# Redesigning a minibinder against a diguanylate cyclase

A tyrosine sits in a loop just beyond an isoleucine-rich strand, offering a binder both an aromatic ring and a polar backbone. It belongs to our target, a diguanylate cyclase from Copranaerobaculum intestinale, whose sequence here may cover just one domain. All structures and binding changes below are computed, with nothing measured in the lab.

Target: MFLMLDIDYFKQYNDLYGHVQGDVCIQKIANLIQKISHEENAISIRYGGEEFLVVKFSKHPFSAEAFAKKLLEAIKKEHIERSDTEQGCVSISAGLWYQKLHSIHHIEQGIKYADEALYEAKNAGRDQIVRSSCFDEMKDMSS

Starting binder: NKIEEILKLLKELKKASKAVKKNPGNKKKIRKGRRIIIEILKLIYELVPEDKFPQSFLDFLNKILISFQ

Co-folded model of the target and the binder:
Amino acid sequence: MFLMLDIDYFKQYNDLYGHVQGDVCIQKIANLIQKISHEENAISIRYGGEEFLVVKFSKHPFSAEAFAKKLLEAIKKEHIERSDTEQGCVSISAGLWYQKLHSIHHIEQGIKYADEALYEAKNAGRDQIVRSSCFDEMKDMSS
Amino acid sequence: NKIEEILKLLKELKKASKAVKKNPGNKKKIRKGRRIIIEILKLIYELVPEDKFPQSFLDFLNKILISFQ
């Protein structure tokens, strides 16, 4: 499972509240992501300034969508106030890739497909999860 | 050993993160940090099937990797 996360409208949040408050917001969100990832035996990573990557390697099937939903709901439940959206609180968008890994090369592809799904979640209105259905069907067997 | 290699990569990631913090427009250091993350994930993936990956080390990684930029 690869899950790419981004804070919705974070540049606007910083423009309104300043960088100090933006850093507090990021830290609150990072702490929530870390706590839930620990409960799920997943690895949480700050992949960019406002982007997070969550990775879980498991031999057994699990509900990756339920895990991603748990993250999005926890962040909304924290209710970090912002006056520049109708929702009135900070939310995140997520791109999910959950496929069986059969080679080490699928790690980079999992990140790529999760990132592309995140882009789709943002274009679809934010505050949502998009799951990629992509497979590496065009992958050359030579490396 | 793969655990020692992960620890070495974490030190390199910390340096890249500090460089990005001082100069957030440094795209070269941002890309380097992301490549290091990918290499760490590859090593973790190789350790999971061997059942040689201590839960305490996973807990440590989960705390440390989210603290970098």

The 69-residue binder meets the target with its second and third helices. Each mutant is built on the current lead, the best design so far, and compared with it.

## R34E

Under R34E, predicted binding is worse. Binder R34, on helix 2, rests against that tyrosine, target Y47, hydrogen-bonds to its backbone and forms a salt bridge with target E51. Glutamate keeps only the packing and brings a negative charge near E51, which probably explains the loss.

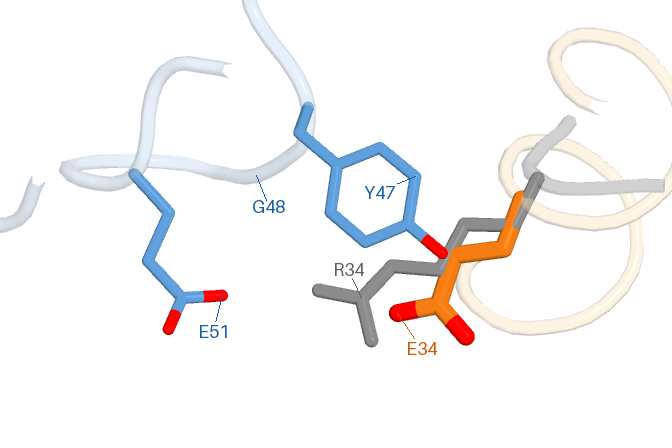
R34E beside target Y47, G48 and E51, with the old side chain in gray, the new one in orange and target residues in blue. In every panel, a dashed line is a polar contact in that particular model; the discussion ignores those that don't recur across predictions.

## E46Y

The E46Y mutation is predicted to leave affinity about the same. Either side chain at this helix 2 position leans on target I104, so the ring seems to add little. The lead keeps E46.

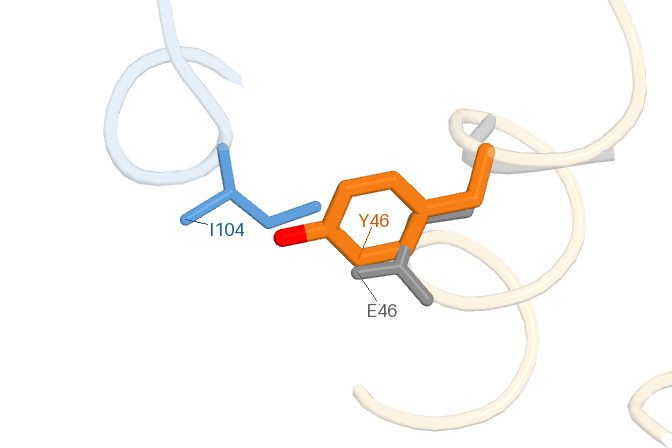
E46Y next to target I104.

## Y45T

With Y45T, the binder's modelled grip loosens. Binder Y45 reaches from helix 2 across target F57, L101, S103, I104 and I107. Threonine retains only F57 and I107, and is likely too short to cover this largely hydrophobic patch.

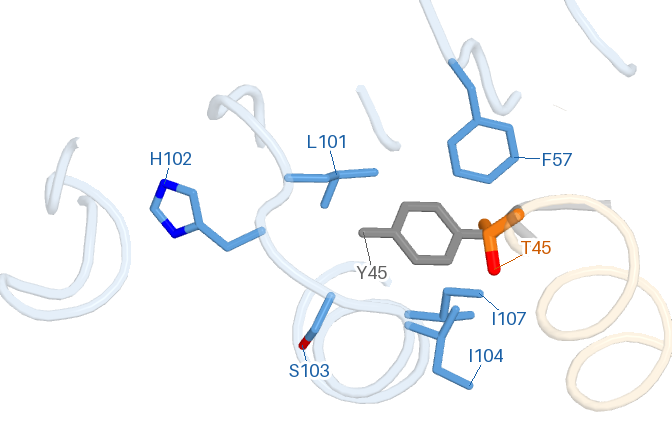
Y45T among target F57, L101, H102, S103, I104 and I107.

## R34I/L61Q/I66L

For R34I/L61Q/I66L, predicted binding deteriorates sharply. The mutant has no reliable bound arrangement, so its contacts cannot be read. It removes binder R34's polar bonds and reshapes I66, which nestles from helix 3 among target A30, I33, Q34, S44, I45 and F52. Nearby binder L61 only grazed target S44. No single substitution can take the blame.

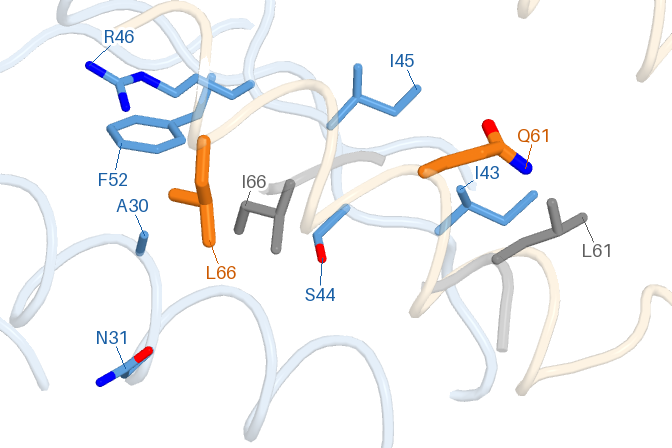
I66L and L61Q laid onto the earlier design's pose, near target A30, I43, S44, I45 and F52.

## N62M

Grafting N62M onto the current lead weakens its predicted hold. Binder N62, on helix 3, hydrogen-bonds to target S44 and the backbone of target Q34. Methionine lies against target H38 and I43 instead, apparently a poor trade for an amide that can both donate and accept hydrogen bonds.

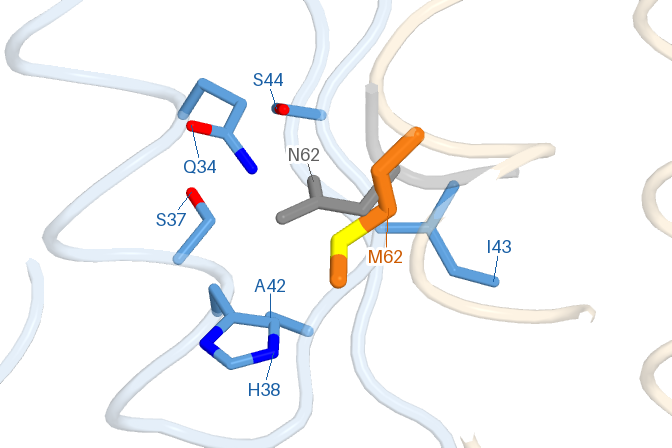
N62M with target Q34, S37, H38, I43 and S44.

## K42Q

Swapped into the current lead, K42Q hardly alters computed binding. Binder K42, on helix 2, lies along target I104 and I107 and pairs with E108. Glutamine keeps only the I107 contact, suggesting that this salt bridge is dispensable. The substitution is not kept.

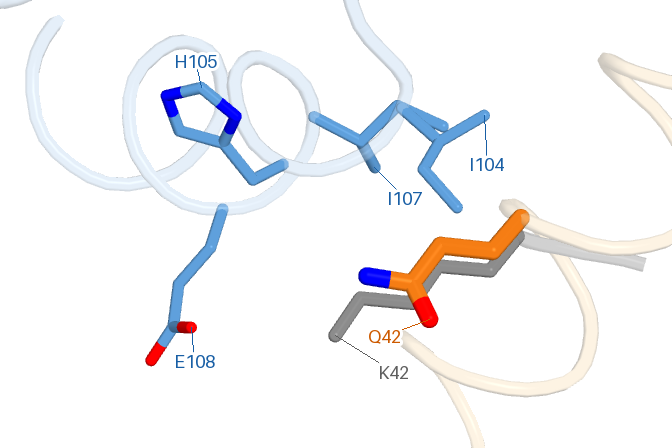
K42Q near target I104, I107 and E108.

## P49Q

Under P49Q, binding is predicted to be better. Both residues merely brush target K59 from the end of helix 2. Binder V48 gains contact with target F57, while binder K42 and I66 lose some packing. Replacing proline may let the helix end settle, but the V48 contact also appeared with E46Y without benefit, so the contacts leave the gain unexplained. This mutant becomes the current lead.

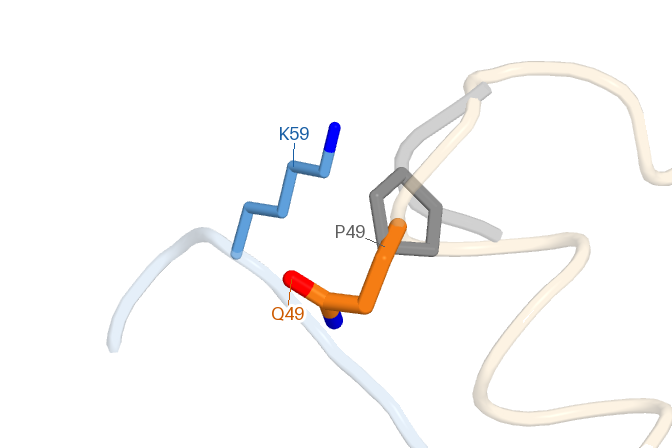
P49Q beside target K59.

## K8A

The K8A mutation has little effect on predicted affinity. Neither lysine nor alanine at this helix 1 position makes lasting contact with the target. The lead stays as it is.

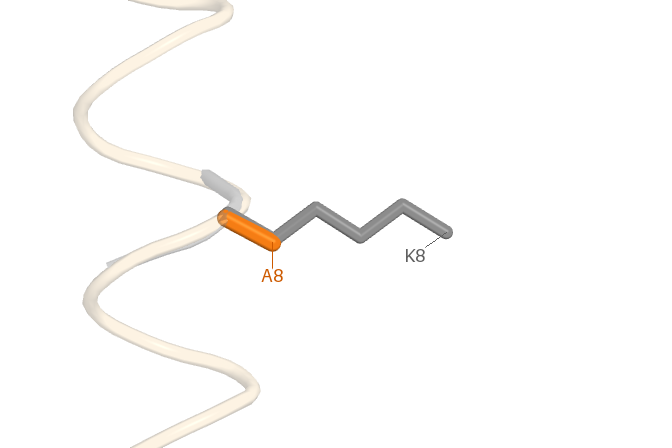
K8A, with no target residue close enough to be drawn.

## K42T/Q55T/N62F

The binder next receives K42T/Q55T/N62F, and its modelled grip is greatly loosened. T42 loses the salt bridge to target E108, and T55, on helix 3, loses the hydrogen bond to target N41. F62 rests on target Q34 and gives up the bonds to S44. That echoes N62M, though all three substitutions may contribute.

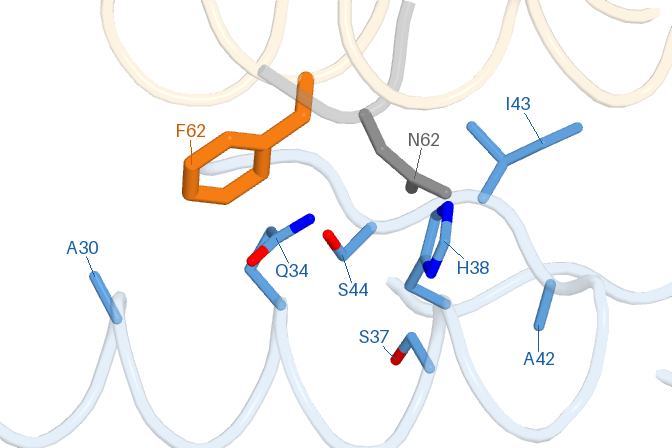
N62F among target Q34, S37, H38, I43 and S44.

## D59N

With D59N, predicted binding holds steady. Aspartate and asparagine both hydrogen-bond from helix 3 to target H38, so the charge appears unnecessary. The lead retains D59.

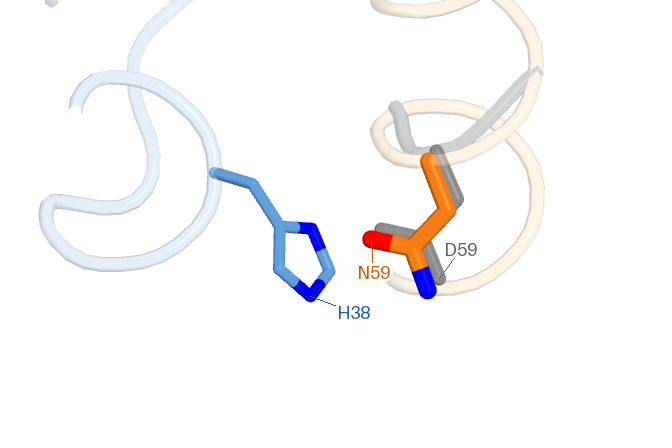
D59N facing target H38.

## K63A

Grafting K63A onto the current lead leaves its computed grip much as it was. This helix 3 position only skims target Q34 with either side chain, so there seems little to lose. The alanine is not carried forward.

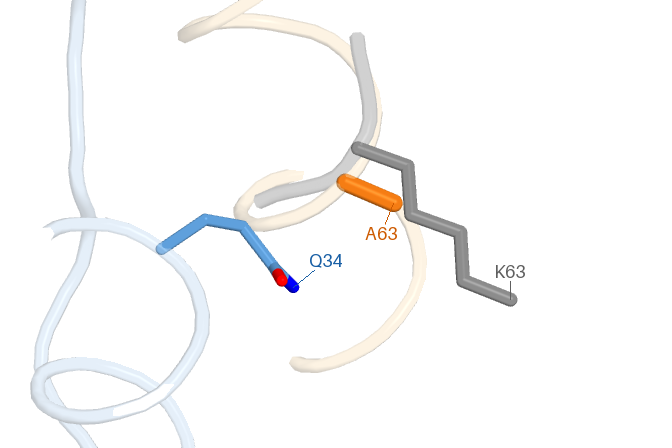
K63A near target Q34.

## L58Q/K63R/S67Q

Swapped in together, L58Q/K63R/S67Q boost predicted binding. On helix 3, Q58 keeps leucine's packing against target I43 and adds a hydrogen bond to the backbone of target N41. R63 and Q67 only graze target Q34 and Q27, respectively. Binder F53 and N62 also settle against I43, and I66 regains target I33.

Glutamine plausibly suits position 58 because its stem can pack while its tip bonds, but its share of the gain is not isolated. All three substitutions enter the current lead.

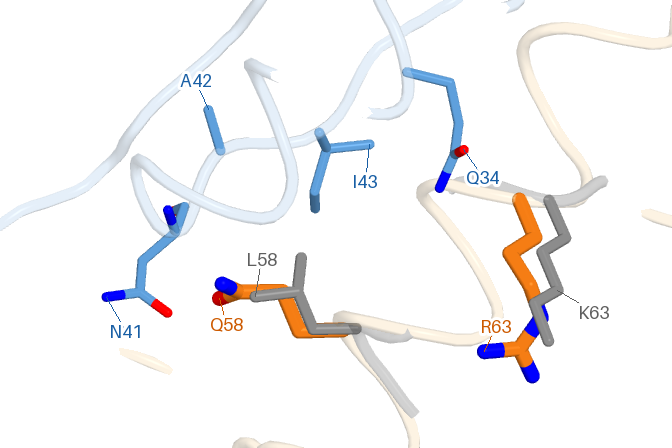
L58Q and K63R with target Q34, N41, A42 and I43.

## E46S/F53Y/L61I

Under E46S/F53Y/L61I, modelled binding is worse. S46 nearly loses touch with target I104, and Y53, in the loop before helix 3, with target I43. I61 still packs there, but binder Q58 and N62 do not, and Q58 loses its bond to target N41. Thinner coverage of I43 may outweigh the contacts gained elsewhere.

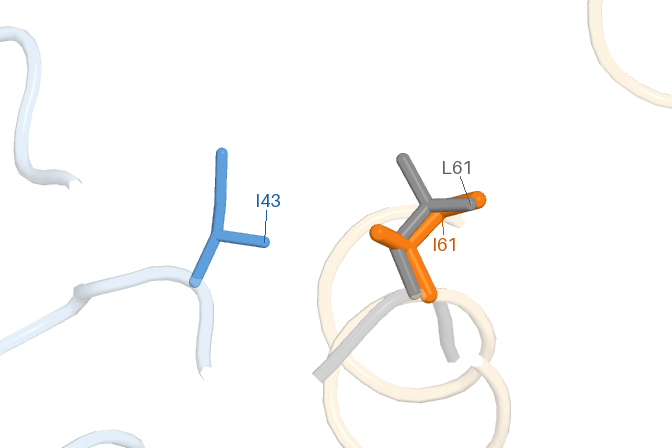
L61I against target I43.

## N62L/R63K/F68Q

The N62L/R63K/F68Q mutations compromise predicted affinity. L62 touches target Q34, S37, H38, I43 and S44 but loses asparagine's hydrogen bonds. K63 and Q68, like their predecessors, only brush target Q34 and R46, respectively. Position 62 is the likeliest cause, given N62M, and a new bond from binder Q67 to target Q27 does not rescue the mutant.

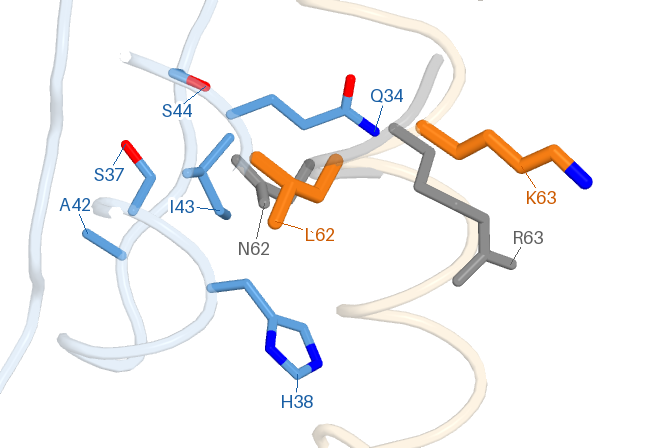
N62L and R63K near target Q34, S37, H38, I43 and S44.

## R34L/L41M/I66T

Altered by R34L/L41M/I66T, the binder has a far weaker predicted grip. L34 keeps the packing on target Y47 but none of arginine's polar bonds. M41, on helix 2, trades target I107 for F57. T66 hydrogen-bonds to target S44 but loses I33 and I45, putting a hydroxyl in a mostly hydrophobic pocket. Any of these could be costly.

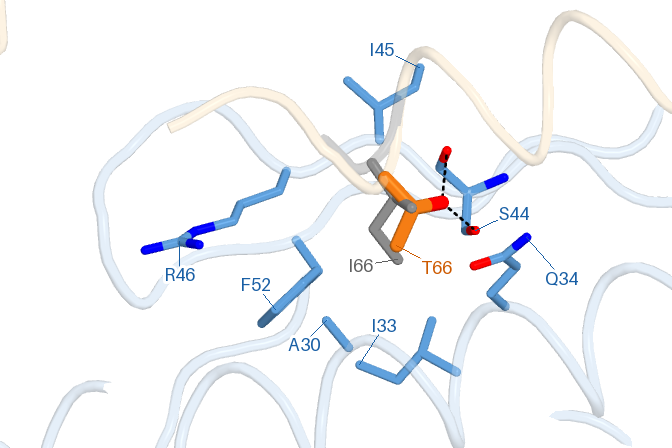
I66T among target A30, I33, Q34, S44, I45 and F52.

## L7R/R34H/Q58L

For L7R/R34H/Q58L, computed binding deteriorates against the current lead. Position 7, on helix 1, stays clear of the target. H34 preserves the packing and backbone bond at target Y47 but loses the salt bridge to E51, and L58 gives up the bond to target N41's backbone. Both losses fit earlier mutants, though their effects cannot be separated.

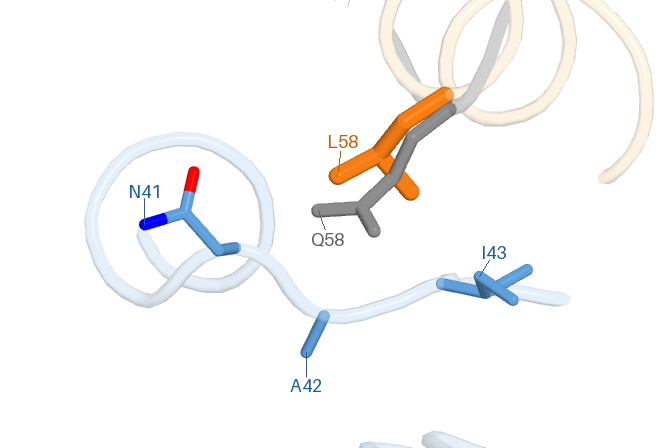
Q58L beside target N41, A42 and I43.

## The final design

The best design carries P49Q/L58Q/K63R/S67Q. It is predicted to bind far better than the starting binder, with a confidently modelled interface.

Final binder: NKIEEILKLLKELKKASKAVKKNPGNKKKIRKGRRIIIEILKLIYELVQEDKFPQSFQDFLNRILIQFQ

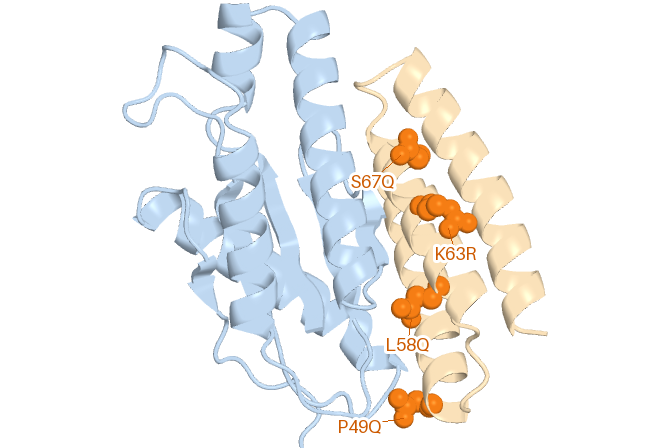
The final complex, with the target in pale blue, the binder in pale orange and side chains that differ from the start as orange spheres.

## What this target wants

The predictions favor hydrophobic coverage with well-placed polar anchors. On helix 2, binder I37, I38, L41 and I44 cover a surface including target I43, I45, V55 and I111, while position 45 favors a large side chain like tyrosine over target F57 and the stretch from L101 to I107. Position 34 favors arginine, which reaches both target Y47 and E51.

On helix 3, the models prefer asparagine at 62 for bonding to target S44. They also support isoleucine at 66 beside target F52 and glutamine at 58 beside target N41, though both were changed only in combination. Glutamine outperforms proline at 49 for unclear reasons, while binder positions 8, 42, 46, 59 and 63 tolerate the single substitutions tried.

The predictions argue against reversing the charge at 34, shrinking the side chain at 45, or exchanging the hydrogen bonds at 62 for hydrophobic bulk.